How can a binder grip a surface where acidic side chains, which are costly to take out of water, lie beside an oily loop? This site on elongation factor 1-beta from a Euryarchaeota archaeon poses that problem, and the binder here is a nanobody.

Target sequence: MGSVAVTFRVMPDDPETDLERLKSRIRERLTGSLRDLREQPVAFGLTAILAVALVSDAEGGSDRLEETLAAIPGVGSVETIDVTLV

Starting nanobody: EVQLVESGGGLVQPGGSLTLSCAASGFTVSIYNMAWYRQAPGKKRELVAGIYLSGSLNYMDSVKGRFTISRDNAKNSVYLQMNSLRAEDTAVYYCATMLQLRIGGRGVNIELWGQGTLVTVSS

Predicted starting complex, target first:
């Protein structure tokens, strides 16, 4: 039974989104799973948040976290961009 | 079949106006961020204007006050009204979006671009 490190790209729905507030919301919603948050400039004049989380590979935990992230106010989309066994 | 089709480009004198249109098919424009980009010969493609899910608009500095992006949900279209055109606005203009698909339970972002419409500003 292994853990998986999943990297999500969280795209805001507004170029003026308060990125620190968005990161705070992500930390709150991913309680205990979150390992890293970084900013990444992307297309459309937006800055995305890269969130790295540890999940169990036995439960579909990546899909649950993706849905959780997508429900955060200010998020336009969520993309899973990397999955690594750890 | 998802597609964006730009129209409205042409030759115009400095100080003139054009309206570009972007018609979308296969998806609904009101639920995606939409943008106009342009590319002049020998230059990188640059963001001109964006219309976002929040309702916010964004413009590159050199076009603020001259260009207006808008959306008509009934026609499933996005527009770029260009006023006070200058020679440096000469470029191919592209409409673009980032579609969100779900594949195998994962969100996947797909860039969708139109073919472009040429705007030439010349006396």
């Amino acid at each position: 039974m292994g853990s998986v490190a999943v990297t999500f790209r969280v795209m805001p729905d507004d170029p003026e989104t308060d990125l620190e507030r968005l990161k705070s919301r992500i930390r709150e919603r991913l309680t205990g799973s979150l390992r890293d948050l970084r900013e990444q400039p992307v297309a459309f004049g937006l800055t995305a948040i890269l969130a790295v989380a540890l999940v169990s590979d036995a439960e579909g935990g990546s899909d649950r976290l993706e849905e959780t992230l997508a429900a955060i106010p200010g998020v336009g989309s969520v993309e899973t961009i990397d999955v690594t066994l750890v | 079949e998802v597609q964006l089709v730009e129209s409205g480009g042409g030759l115009v004198q400095p100080g003139g106006s054009l309206t570009l249109s972007c018609a979308a098919s296969g998806f609904t424009v009101s639920i995606y961020n939409m943008a106009w980009y342009r590319q002049a010969p020998g230059k990188k493609r640059e963001l001109v204007a964006g219309i976002y899910l929040s309702g916010s608009l964004n413009y590159m500095d050199s076009v603020k006050g001259r260009f207006t992006i808008s959306r008509d949900n009934a026609k499933n279209s996005v527009y770029l009204q260009m006023n006070s055109l200058r020679a440096e606005d000469t470029a191919v203009y592209y409409c673009a979006t980032m579609l969100q698909l779900r594949i195998g339970g994962r969100g996947v972002n797909i860039e969708l671009w139109g073919q472009g419409t040429l705007v030439t500003v010349s006396s």

All structures and binding effects described here are computed, and none has been measured. Residues are numbered sequentially along each chain, without an antibody numbering scheme.

In the starting model, binder residues A35, L47, A96 and M98 surround the target's F44, while Y37 and Y52 of the binder hydrogen-bond to its backbone. Among the nanobody's binding loops, CDR2 meets the target loop containing D13, D14 and P15, and CDR3 follows the target strand from S77 to T80 and reaches E66 on a helix. Each step makes one swap in the reference, the best design so far.

## Step 1: T97Y

Adding T97Y to the binder should make predicted binding weaker. T97, at the base of CDR3, only grazes the target's F44, and the tyrosine variant cannot be placed reliably. That faint contact explains little, though a bulky ring might disturb the binder's neighboring A96 and M98.

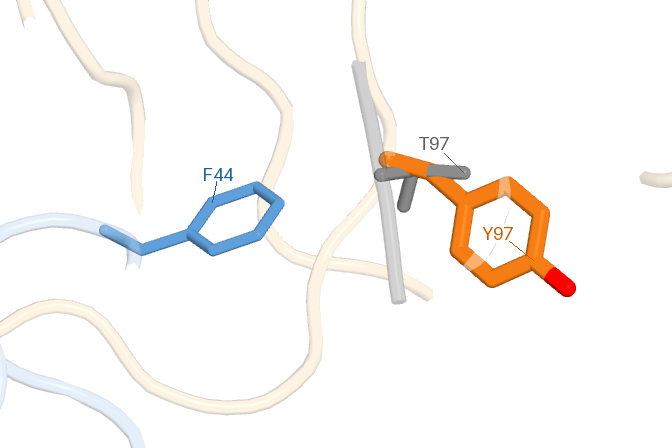
T97Y laid onto the earlier pose near target F44, with the old side chain gray, the new one orange and target residues blue. These views use one predicted model apiece and draw its polar contacts as dashes; a bond that most other predictions lack is treated as absent in the text.

## Step 2: R106M

Given R106M, the model would expect diminished binding. R106 in CDR3 rests against the target's T80, and the variant's pose is uncertain. Methionine is also long but has no charge, so arginine may offer a useful attraction to this acidic surface.

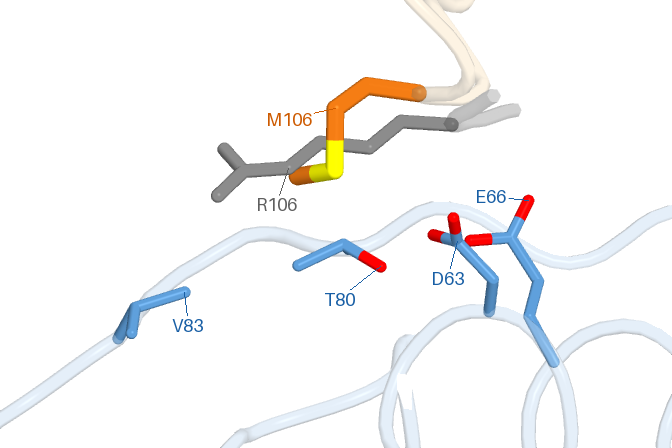
R106M laid onto the earlier pose, with target D63, E66, T80 and V83.

## Step 3: Q100T

Q100T seems to diminish predicted affinity. Q100 in CDR3 hydrogen-bonds to the backbone of the target's V78. No dependable pose emerges with threonine, which is polar too but probably too short to make the same bond.

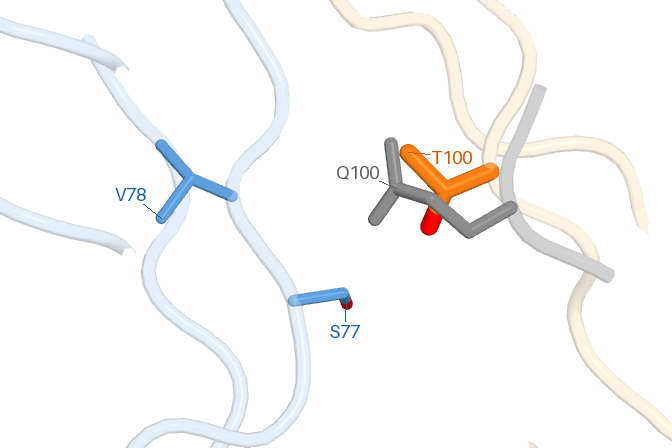
Q100T beside target S77 and V78.

## Step 4: R102H

R102H in the binder is expected to lower affinity for the target. R102 in CDR3 forms a salt bridge with the target's E66. The variant's contacts are unresolved, but histidine, shorter and mostly neutral, would be a poor substitute in that charge pair.

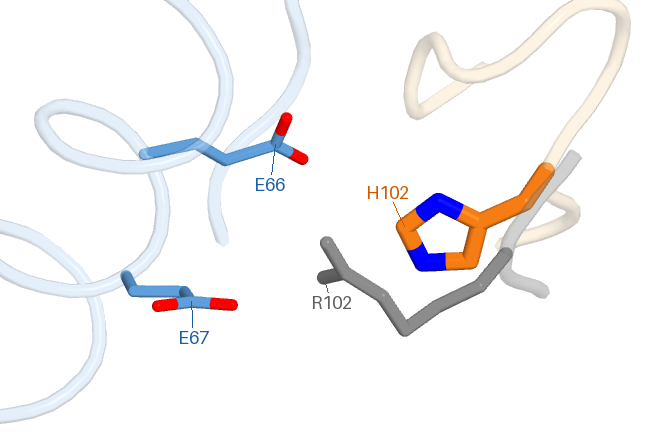
R102H beside target E66 and E67.

## Step 5: Y52M

Given Y52M, the variant is expected to fall short of the reference in binding. Y52 in CDR2 lies against the target's P15 and L46 and hydrogen-bonds to the backbone of its F44. Methionine yields no trustworthy pose, and losing either the ring or the hydroxyl could be responsible.

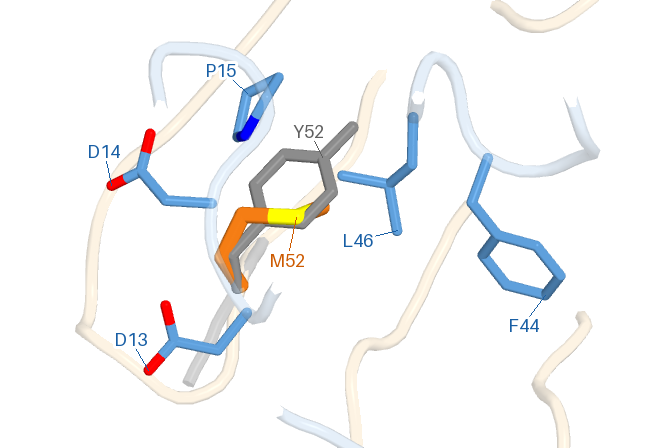
Y52M laid onto the earlier pose, with target D13, D14, P15, F44 and L46.

## Step 6: G107R

In terms of predicted binding, G107R is an improvement over the reference. G107 in CDR3 hydrogen-bonds to the target's E66 through its backbone, whereas arginine forms a salt bridge with it. The binder's R102 loses its own bridge, so the acid changes partners, perhaps because position 107 offers a better approach. This variant replaces the start as the reference.

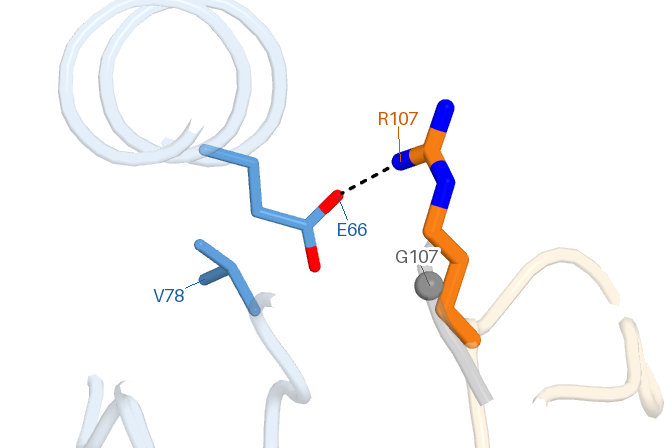
G107R beside target E66 and V78.

## Step 7: Y52F

Adding Y52F should make binding much weaker in the model. In the reference, Y52 touches the target's P15, F44 and L46 and keeps its hydrogen bond to the F44 backbone. The variant has no reliable placement. Since phenylalanine removes only the hydroxyl, that bond probably matters, and a ring alone appears insufficient.

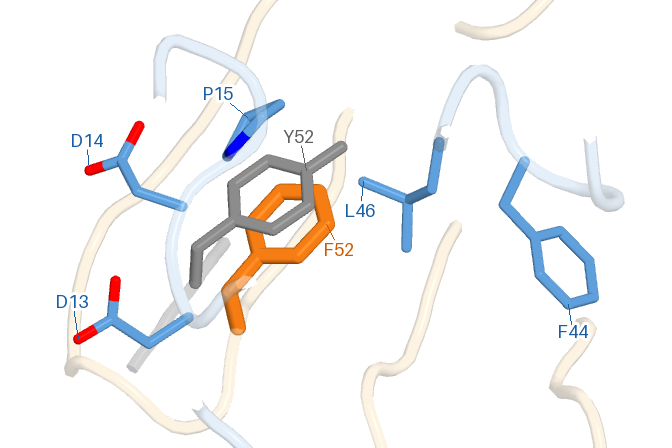
Y52F among target D13, D14, P15, F44 and L46.

## Step 8: L53H

Given L53H, the model would expect sharply diminished binding. L53 in CDR2 leans on the target's D13, and histidine leaves the docking uncertain. A nearby acid does not always call for a polar partner: leucine's shape may be what fits here.

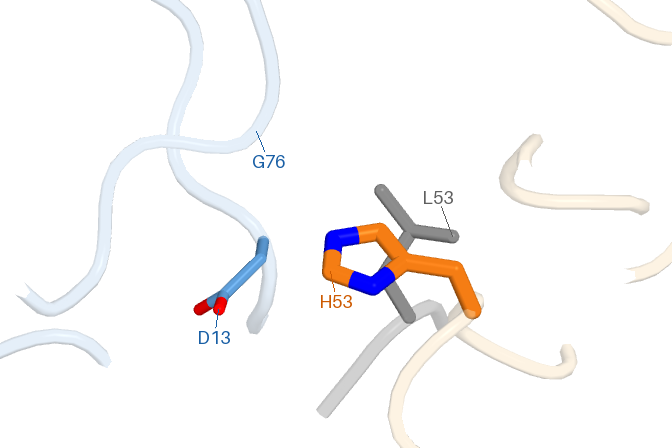
L53H laid onto the earlier pose, with target D13 and G76.

## Step 9: N109V

N109V seems to reduce computed affinity. N109 in CDR3 sits against the target's E79 and hydrogen-bonds to it through both backbone and side chain. Valine keeps the packing and the backbone bond, which points to the missing side-chain bond as the likely cost.

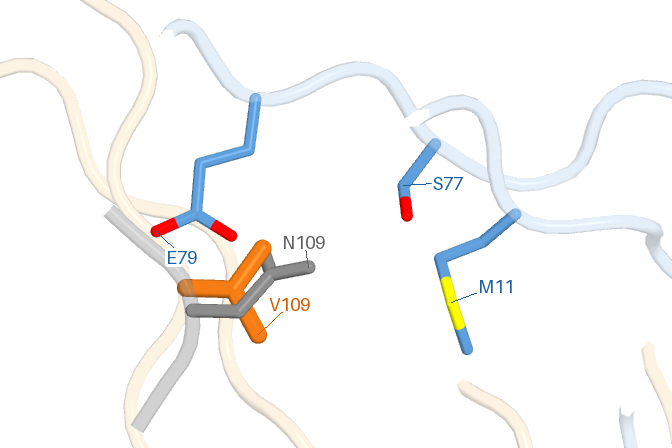
N109V beside target M11, S77 and E79.

## Step 10: Q100W

Q100W in the binder is expected to lower affinity greatly. The swap removes the amide that bonds to the target's V78 backbone, and no convincing complex results. Tryptophan can donate a hydrogen bond, but its large, rigid ring probably cannot aim it as glutamine does.

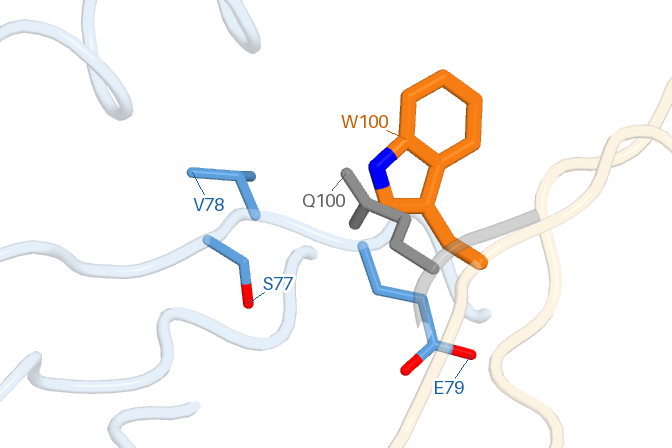
Q100W beside target S77, V78 and E79.

## Step 11: Y52K

Given Y52K, the variant is expected to bind far less well than the reference. Its pose is undetermined. Although lysine brings positive charge to an acidic region, it presumably cannot reproduce tyrosine's combination of ring packing against the target's P15, F44 and L46 and a precisely placed hydroxyl.

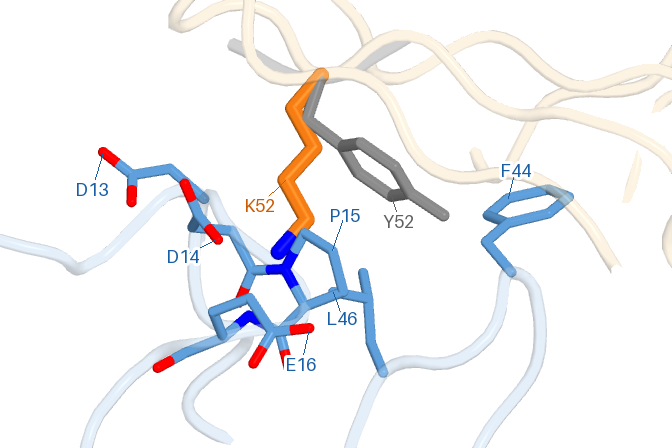
Y52K laid onto the earlier pose, with target D13 to E16, F44 and L46.

## Step 12: N109R

In terms of modelled binding, N109R is a large step backward. Arginine might seem a natural partner for the target's E79, yet asparagine's hydrogen bonds to that residue give way to an uncertain pose. Together with the valine result, this suggests a position suited to a side chain both compact and polar.

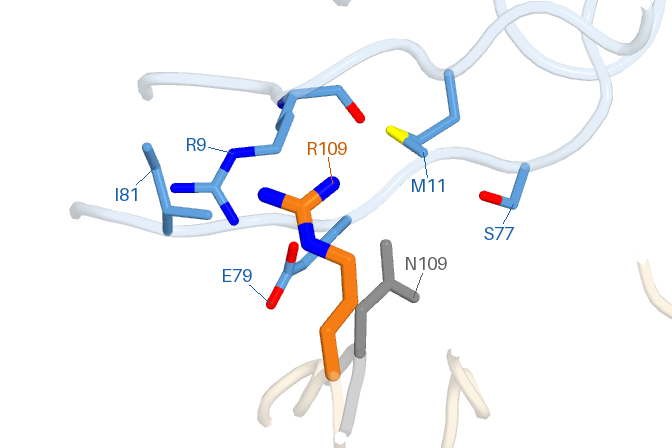
N109R laid onto the earlier pose, with target R9, M11, S77, E79 and I81.

## Step 13: L53S

Adding L53S should make predicted binding much weaker. Serine lacks most of the bulk that leucine sets against the target's D13, and the variant cannot be docked with confidence. Both polar replacements fare poorly, so nonpolar packing may support this contact or the shape of CDR2.

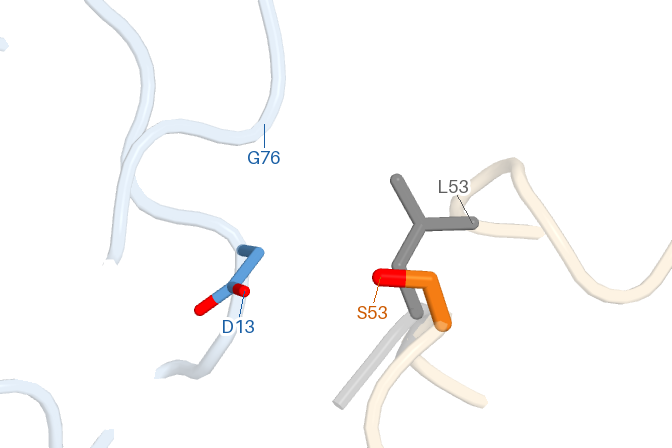
L53S beside target D13 and G76.

## Step 14: Q100H

Given Q100H, the model would expect greatly diminished binding. Histidine gives no clear pose in which to look for glutamine's bond to the target's V78. Threonine, tryptophan and histidine can all form hydrogen bonds, so glutamine's advantage probably lies in its reach and flexibility.

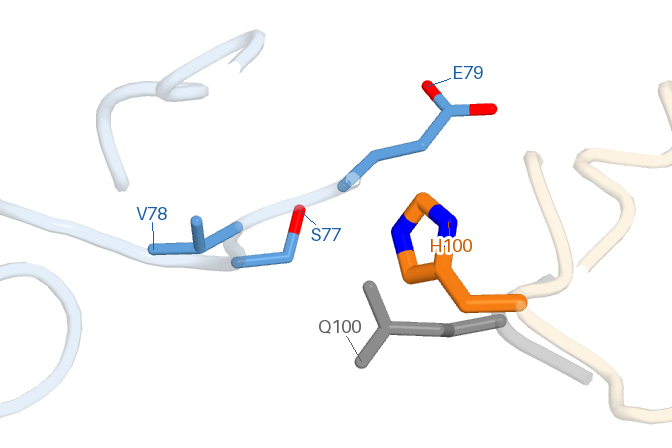
Q100H laid onto the earlier pose, with target S77, V78 and E79.

## Step 15: S54P

S54P seems to cut predicted affinity severely. S54 in CDR2 nestles against the target's D13 and D14 and hydrogen-bonds to both, including a backbone-to-backbone bond with D13. The variant's placement is unknown, but proline has neither a hydroxyl nor a backbone NH, and its ring could distort the loop.

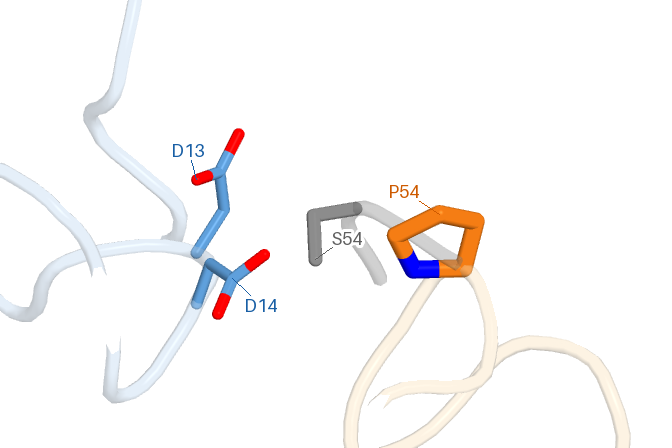
S54P beside target D13 and D14.

## Step 16: N33L

N33L in the binder is expected to raise affinity greatly. N33 in CDR1 only brushes the target's P12, D13 and L46, whereas leucine presses against its F44. Elsewhere, the binder's N58 gains contact with target P15, and the binder's E111 with target F44.

Leucine is close to asparagine in size but nonpolar, so it plausibly completes the oily pocket around the phenyl ring and helps the wider interface settle. N33L joins G107R in the reference.

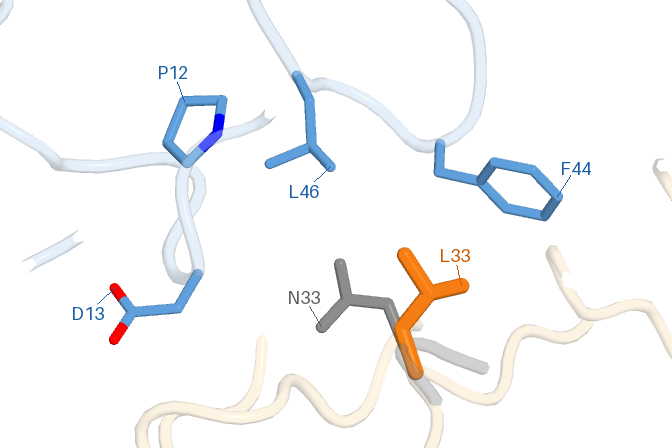
N33L among target P12, D13, F44 and L46.

## Step 17: S54H

Given S54H, the variant is expected to fall short of the new reference in binding. Histidine still touches and hydrogen-bonds to the target's D13, but serine's bonds to that residue's backbone and its contacts with target D14 disappear. The binder's L53 also leaves target G76, and its N109 loses a hydrogen bond to target E79. The larger side chain may be nudging the whole binder out of position.

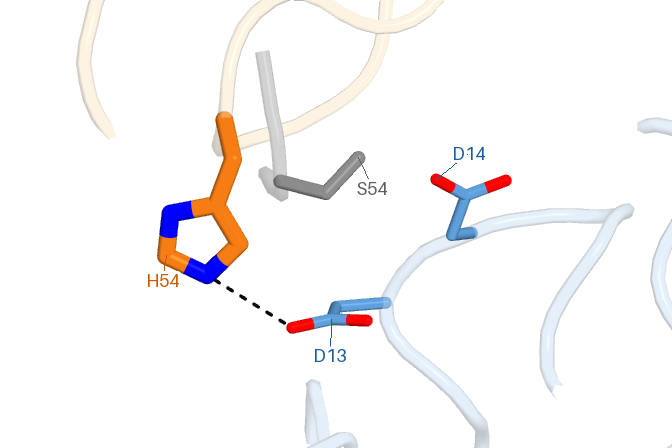
S54H beside target D13 and D14.

## Step 18: N58R

In terms of predicted binding, N58R improves on the reference. N58 in CDR2 simply rests on the target's P15. Arginine keeps that contact, lies along the target's E16, and forms salt bridges with both D14 and E16. Its length and charge appear well matched to the acids flanking the proline, and the swap is kept.

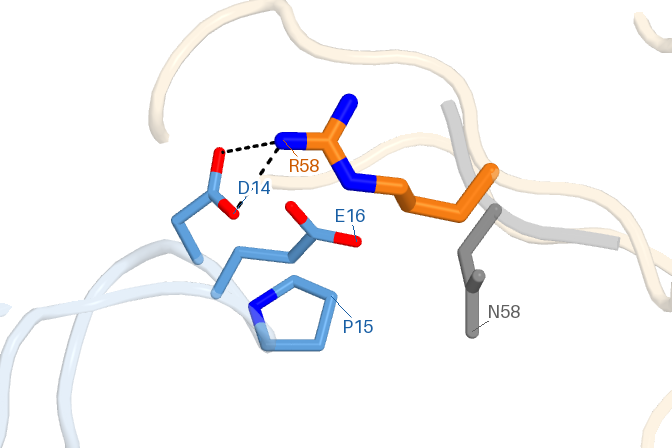
N58R beside target D14, P15 and E16.

## What this target wants

The best design carries N33L, N58R and G107R. It is predicted to bind far better than the start, with a confidently modelled interface.

Final sequence: EVQLVESGGGLVQPGGSLTLSCAASGFTVSIYLMAWYRQAPGKKRELVAGIYLSGSLRYMDSVKGRFTISRDNAKNSVYLQMNSLRAEDTAVYYCATMLQLRIGGRRVNIELWGQGTLVTVSS

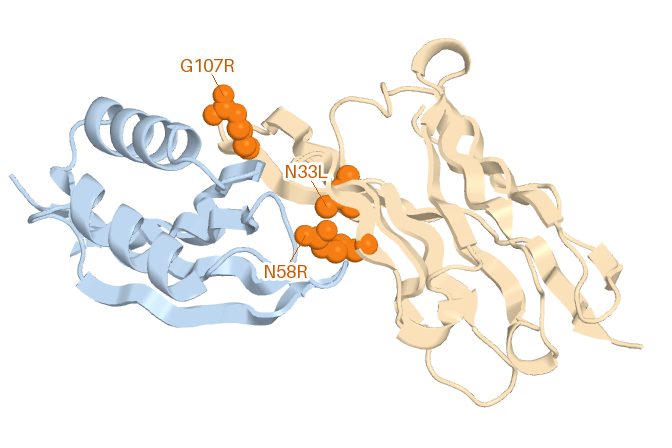
The final complex, with the target pale blue, the binder pale orange and the side chains changed by N33L, N58R and G107R as orange spheres.

The predictions favor a nonpolar pocket around the target's F44, lined by the binder's L33, A35, L47, A96 and M98, with its Y37 and Y52 bonding to the target backbone. Around that pocket, they favor arginine where it can reach an acid: at binder position 58 for the target's D14 and E16, and at 107 for its E66. Arginine is also preferred at binder positions 102 and 106, though each was tested only once, in the starting design.

Elsewhere, the model favors an exact fit from the binder: tyrosine with its hydroxyl at 52, leucine at 53, a small serine at 54, and the amides of glutamine at 100 and asparagine at 109. It disfavors bulky replacements at 54, 97 and 100, proline at 54, and the polar residues tried at 53. Even against this acidic target, positive charge at 52 or 109 is predicted to weaken binding, so added charge looks most useful where it spares the side chains already making well-placed hydrogen bonds.